Scientist: The target is a plasmid stabilization system protein from Hyphomicrobiales.

Target sequence: MKYTVLFSDDAEEDVAELLEYLVPAAGEKVAKRYVDRLIDYCYSFETFPERGVFSNKRPGLRLVGYRRKATIAFQVKGDVVVIARIFHRGRNIDFGDASSDLD

Starting nanobody: EVQLVESGGGLVQPGGSLRLSCAASGFTLELYVMSWVRQAPGKGLEWIGRISYFAGTKYNPSLESLVTISRDNSKNTLYLQMNSLRAEDTATYYCARGYYTSKGPNLGDLEYWGQGTTVTVSS

Predicted structure:
Amino acid sequence: MKYTVLFSDDAEEDVAELLEYLVPAAGEKVAKRYVDRLIDYCYSFETFPERGVFSNKRPGLRLVGYRRKATIAFQVKGDVVVIARIFHRGRNIDFGDASSDLD
Amino acid sequence: EVQLVESGGGLVQPGGSLRLSCAASGFTLELYVMSWVRQAPGKGLEWIGRISYFAGTKYNPSLESLVTISRDNSKNTLYLQMNSLRAEDTATYYCARGYYTSKGPNLGDLEYWGQGTTVTVSS
């Protein structure tokens, strides 16, 4: 079974904030390569999306690490995988109005 | 050096269509939130819409049915398609680069602007 992978508005904003951090720190080429790979990893959830651990704060929300630097929060809803948030190391994990608080 | 150069403006009849281009240099256009803004003669700036890294677009609700923003990353170029043009669409049209998180009509978040291209809609 092959799932459709979608990014929420919040996840797109998280990527934008990550680029805001990475471009000054490492330059556009390095930042683009890193973010492209992260996004490609998220799209790999089209197969075998039932990975990571469940959040104890929100039913059905899963958390999976990426290269020990990012946490991807996502849900599997029918044949769709929704990437809910992307948190990067050194940032607070904030599940505010969209998800449970893990602080 | 960051540069934005708009082109494609000119005289068009009411009901017509026009596609504007914005050639970007000195940065990778795909990585930024890019906006189109216009200014009619004697009026203030009006935000048209923006496109993000994920190619997601958001538009000024009053213009959403008339405009489409797109880009070609291989050409580092942003586009504005305008349809069903009216006399009130006569303006100078600017492309602008925002901060990575700029998402709406807050024009103060737009760091770099092109020189603009003028569209005149007249019968």
């Amino acid at each position: 079974m092959k799932y459709t992978v979608l990014f929420s508005d919040d996840a797109e904003e998280d990527v934008a904030e990550l680029l805001e951090y990475l471009v000054p720190a490492a330059g556009e080429k390095v930042a683009k390569r890193y973010v492209d790979r992260l996004i490609d990893y998220c799209y790999s959830f089209e197969t075998f999306p039932e990975r990571g651990v469940f959040s104890n704060k929100r039913p059905g929300l899963r958390l999976v690490g990426y290269r020990r630097k990012a946490t991807i929060a996502f849900q599997v809803k029918g044949d769709v995988v929704v990437i809910a948030r992307i948190f990067h190391r050194g940032r607070n994990i904030d599940f505010g109005d969209a998800s449970s608080d893990l602080d | 050096e960051v540069q934005l150069v708009e082109s494609g403006g000119g005289l068009v009849q009411p009901g017509g269509s026009l596609r504007l281009s914005c050639a970007a240099s000195g940065f990778t256009l795909e990585l930024y939130v890019m906006s189109w803004v216009r200014q009619a003669p004697g009026k203030g700036l009006e935000w048209i819409g923006r496109i993000s890294y994920f190619a997601g677009t958001k538009y000024n609700p009053s213009l959403e049915s008339l405009v489409t923003i797109s880009r070609d990353n291989s050409k580092n170029t942003l586009y504005l398609q305008m349809n069903s043009l009216r006399a009130e669409d006569t303006a100078t049209y600017y492309c602008a680069r925002g901060y990575y998180t700029s998402k709406g009509p807050n024009l103060g978040d737009l760091e770099y602007w092109g020189q603009g291209t003028t569209v005149t809609v007249s019968s």

All structures and binding effects here come from computation, not experiment.

What does E30→W do in the binder's CDR1?

Colleague: E30 sits near the target's D36, another negative charge. The mutant comes out far behind the starting design in the prediction. It has no reliable pose, so contacts cannot explain why.

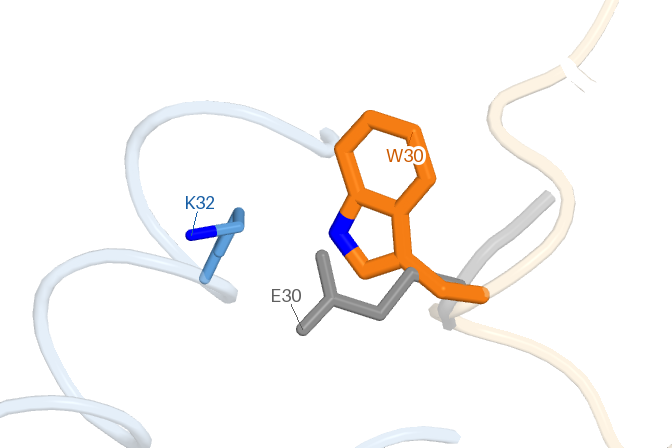
E30→W beside target K32, with the old side chain gray, the new one orange and target residues blue. The close-ups each come from a single predicted structure, whose polar contacts are dashed; the description keeps to bonds found in a majority of the models.

Scientist: And E30→L?

Colleague: This also removes the charge near target D36, and it is a large predicted loss. The pose is again uncertain, but both results suggest glutamate contributes something despite its acidic neighbor. The starting design remains the current lead.

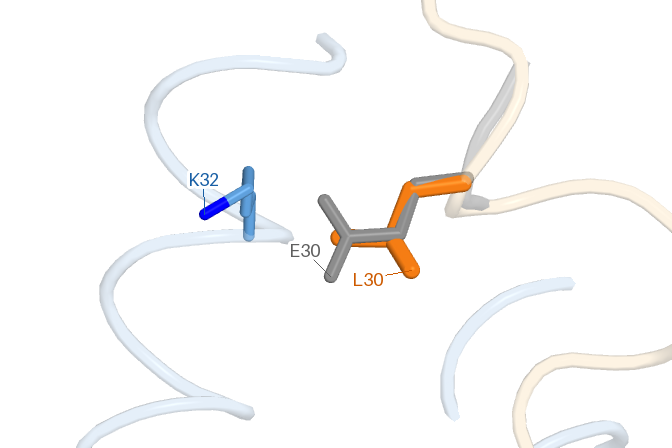
E30→L laid onto the earlier design's pose, beside target K32.

Scientist: What about Y100→M in CDR3?

Colleague: Y100 rests against the target's helical A16, L19 and E20. The modelled interaction gets stronger, making this the current lead. Methionine contacts target L19, E20 and V23, while binder T101 gains hydrogen bonds to E20 and binder Y53 reaches target V15. A flexible chain may let the loop settle better than a ring does.

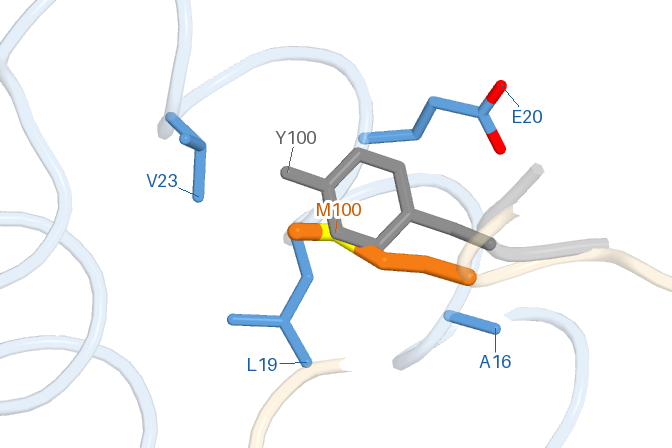
Y100→M with target A16, L19, E20 and V23.

Scientist: Next door, Y99→S?

Colleague: Y99 only grazes target E20. The mutation is a predicted gain and is carried forward. Serine hardly touches E20 either, though binder T28 now meets target K32. Local contacts explain little; shedding bulk may help the loop fit.

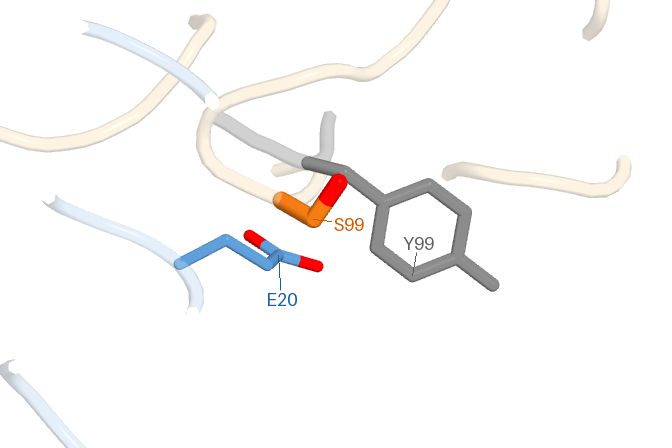
Y99→S near target E20.

Scientist: How does F27→V fare in CDR1?

Colleague: F27 makes only marginal contact with target E28. The change is predicted to be neutral and is not kept. Valine is equally peripheral, which probably explains the indifference.

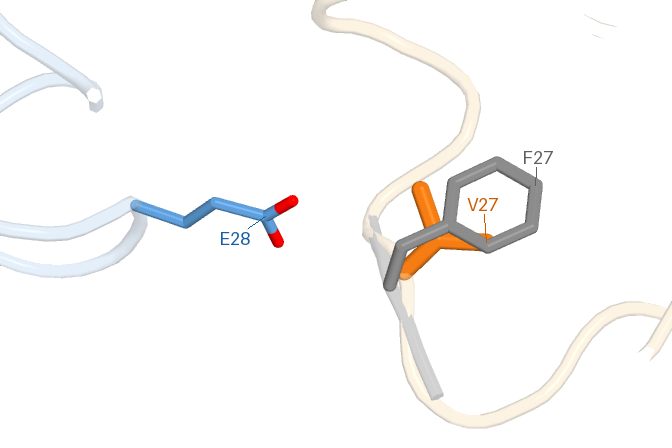
F27→V near target E28.

Scientist: In CDR2, what happens with F54→I?

Colleague: F54 nestles among target F7, E12, V15 and I39. The mutant is predicted to bind more weakly than the current lead. Isoleucine keeps the others but loses V15, as does binder Y53, so it probably fills this largely hydrophobic patch less well.

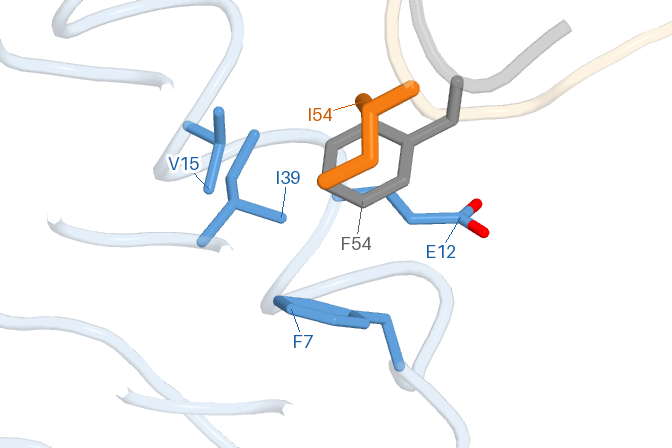
F54→I with target F7, E12, V15 and I39.

Scientist: And F54→V?

Colleague: Replacing the ring on that same patch makes the modelled interaction much weaker. Valine reaches the same residues, and binder R50 and S52 gain polar contacts with target E12, but CDR1 loses hydrogen bonds to target E28. The binder may shift to accommodate the shorter side chain.

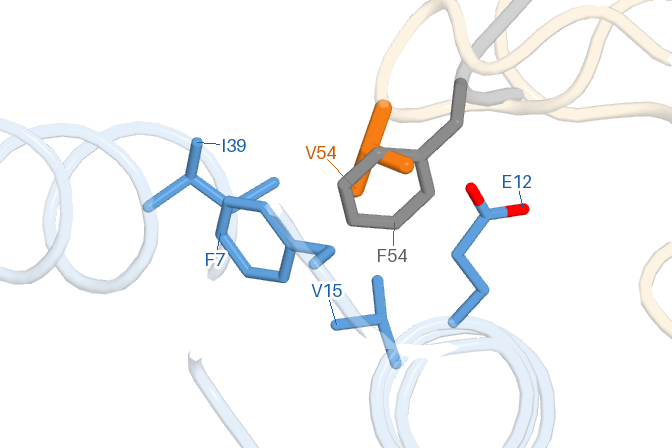
F54→V with target F7, E12, V15 and I39.

Scientist: What about a larger aromatic, F54→W?

Colleague: An indole replaces the phenyl ring against target F7 and I39, and this is predicted to be strongly deleterious. Tryptophan retains the patch contacts, but binder E30 loses a salt bridge that the current lead makes with target K32. Extra bulk may disturb the wider fit.

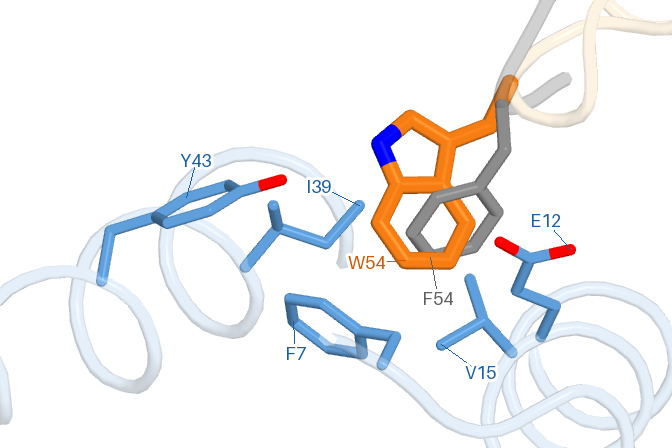
F54→W with target F7, E12, V15, I39 and Y43.

Scientist: And F54→Y?

Colleague: This adds a hydroxyl to the ring on that patch. The predicted loss is large, so F54 stays. Both binder Y54 and Y53 lack contact with target V15, suggesting that the hydroxyl is hard to accommodate and displaces the rings.

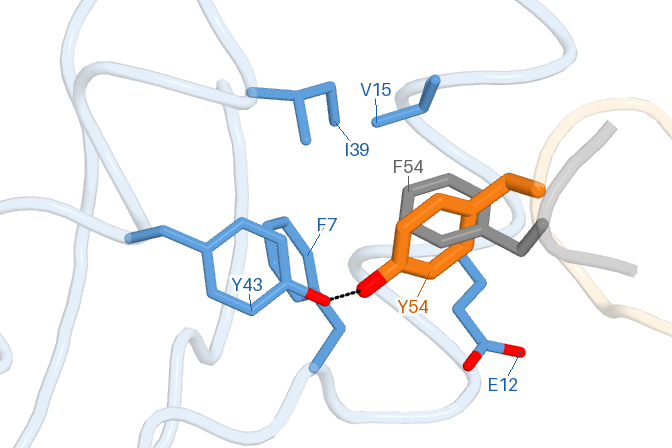
F54→Y with target F7, E12, V15, I39 and Y43.

Scientist: Back in CDR1, what does L31→Q do?

Colleague: L31 lies against target L19, E28 and K32. Glutamine comes out far behind in the prediction, with no dependable pose. My inference is that an amide poorly suits a surface formed by leucine and the carbon stems of charged residues.

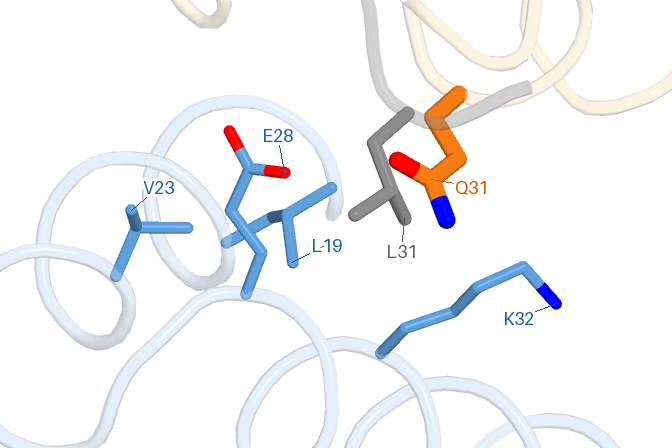
L31→Q with target L19, V23, E28 and K32.

Scientist: How about L31→Y?

Colleague: A ring takes leucine's place among those same residues, and the mutant is predicted to bind far more weakly. Its placement is too uncertain to read contacts from. Together, the two mutants suggest a preference for a compact, nonpolar side chain, and L31 is retained.

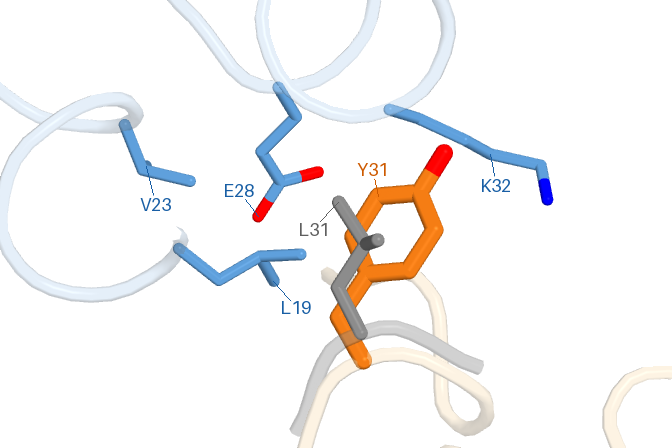
L31→Y with target L19, V23, E28 and K32.

Scientist: What does S99→T change?

Colleague: S99 just brushes target E20. The mutant comes out level in the prediction, so serine stays. Threonine also scarcely meets E20; either small residue seems acceptable.

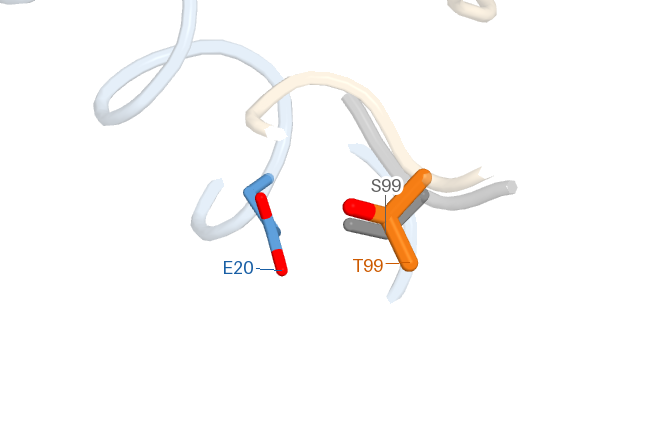
S99→T near target E20.

Scientist: And the binder's T28→N?

Colleague: T28 makes backbone and side-chain hydrogen bonds with target E28 and leans on target K32. Predicted binding is essentially unchanged, and the current lead stands. Asparagine keeps only the backbone bond, while binder S99 gains one to target E20. Either that compensates, or threonine's side-chain contacts add little.

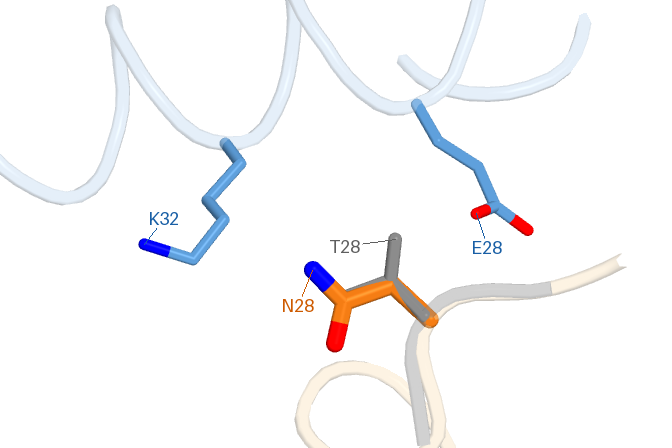
T28→N with target E28 and K32.

Scientist: What happens with M100→D?

Colleague: In the current lead, M100 covers target A16, L19, E20 and V23. The modelled interaction gets far weaker. Aspartate still contacts E20 but gives up the hydrophobic residues and brings its charge near target E17 and E20. Repulsion probably compounds the lost packing.

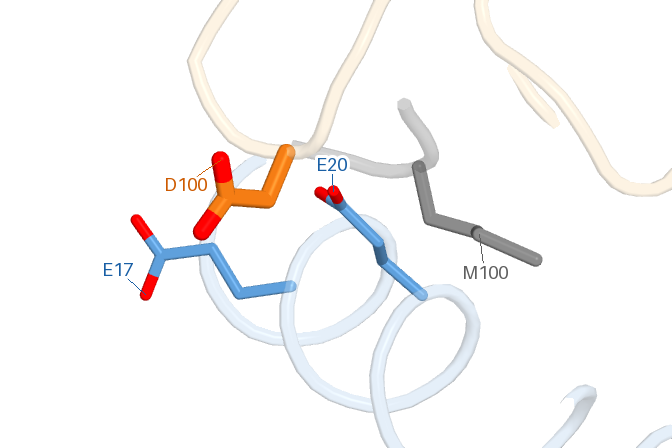
M100→D with target E17 and E20, the old binder laid onto the new pose.

Scientist: How does T28→I fare?

Colleague: This replaces the threonine that bonds to target E28 and touches K32. It comes out ahead in the prediction and becomes the current lead. Isoleucine keeps the backbone bond and lies along target E28, K29 and K32, and binder S99 bonds to target E20. Since the asparagine mutant also has that S99 bond, nonpolar packing is the likelier source of the gain.

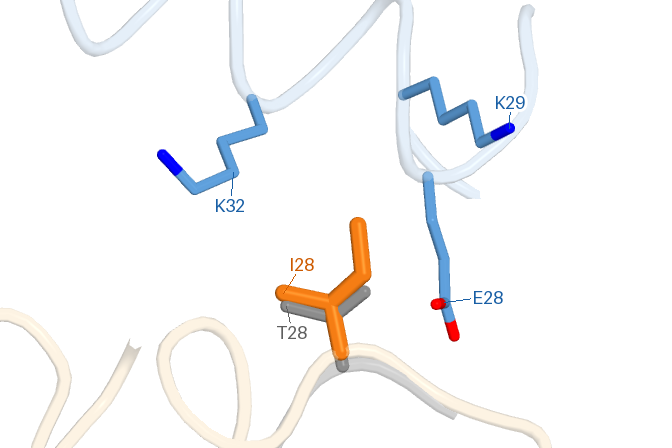
T28→I with target E28, K29 and K32.

Scientist: What about a positive charge, M100→K?

Colleague: M100 now has a backbone hydrogen bond to target E20 alongside its packing. Lysine is predicted to be deleterious, so methionine stays. It keeps most contacts but loses target A16 and forms no salt bridge, while binder T101 loses packing and a hydrogen bond with E20. The site seems to prefer an uncharged chain despite the nearby acids.

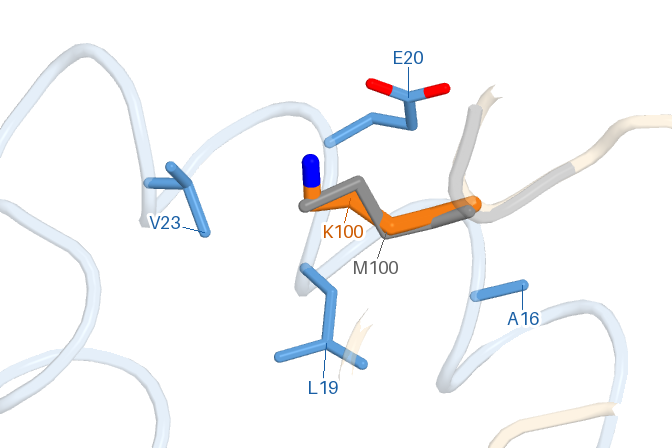
M100→K with target A16, L19, E20 and V23.

Scientist: And T101→S?

Colleague: T101 sits against target A16, E17 and E20, hydrogen bonding to E20. This is a predicted loss and is not kept. Serine still bonds to E20 but loses the packing, which points to a role for threonine's methyl group.

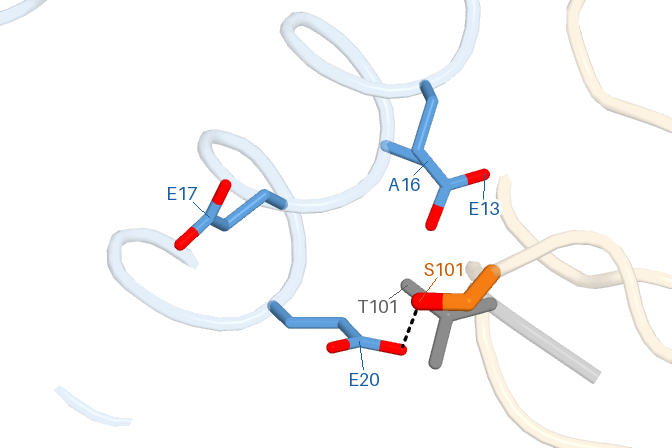
T101→S with target E13, A16, E17 and E20.

Scientist: What does F54→N do?

Colleague: It removes the ring from target F7, E12, V15 and I39. The mutant falls far behind the current lead in the prediction. Asparagine offers only a hydrogen bond to E12, and binder M100 loses its backbone bond to target E20. A polar contact apparently cannot replace that hydrophobic coverage.

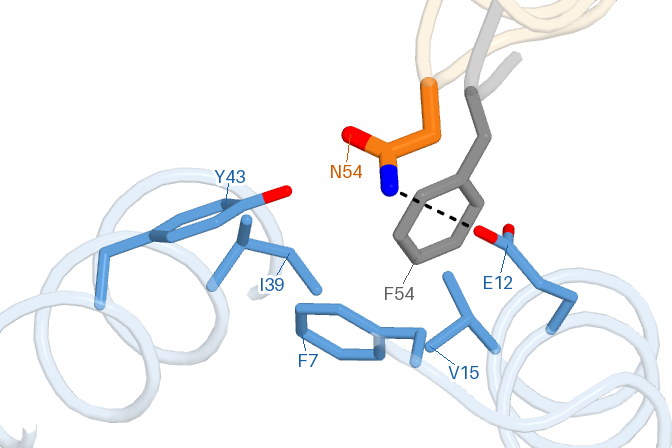
F54→N with target F7, E12, V15, I39 and Y43.

Scientist: Which design is best overall?

Colleague: The one combining T28→I, Y99→S and Y100→M. It is predicted to bind much more tightly than the starting design, with a confidently modelled interface.

Its sequence: EVQLVESGGGLVQPGGSLRLSCAASGFILELYVMSWVRQAPGKGLEWIGRISYFAGTKYNPSLESLVTISRDNSKNTLYLQMNSLRAEDTATYYCARGSMTSKGPNLGDLEYWGQGTTVTVSS

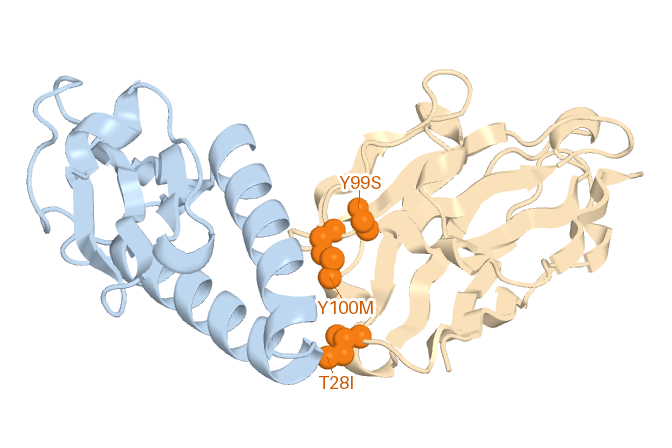
The whole final complex, target pale blue and binder pale orange, with side chains that differ from the start as orange spheres.

Scientist: So what does this target want from a binder?

Colleague: The predictions favor well-fitted nonpolar side chains against its mostly helical surface. They prefer phenylalanine at binder position 54, leucine at 31, flexible methionine at 100 and isoleucine at 28. Threonine at 101 supplies both packing and a hydrogen bond, while 99 does well with a small residue and 27 accepts phenylalanine or valine.

Polar contacts surround these: binder E30 pairs with target K32, binder K103 with target E13, and binder Y32 and Y53 hydrogen bond to target E28 and D36, respectively. Of those binder residues, only E30 is probed by mutation.

The predictions disfavor hydrophobic replacements at 30, glutamine or tyrosine at 31, smaller, larger or more polar residues at 54, either charge at 100, and trimming 101 to serine.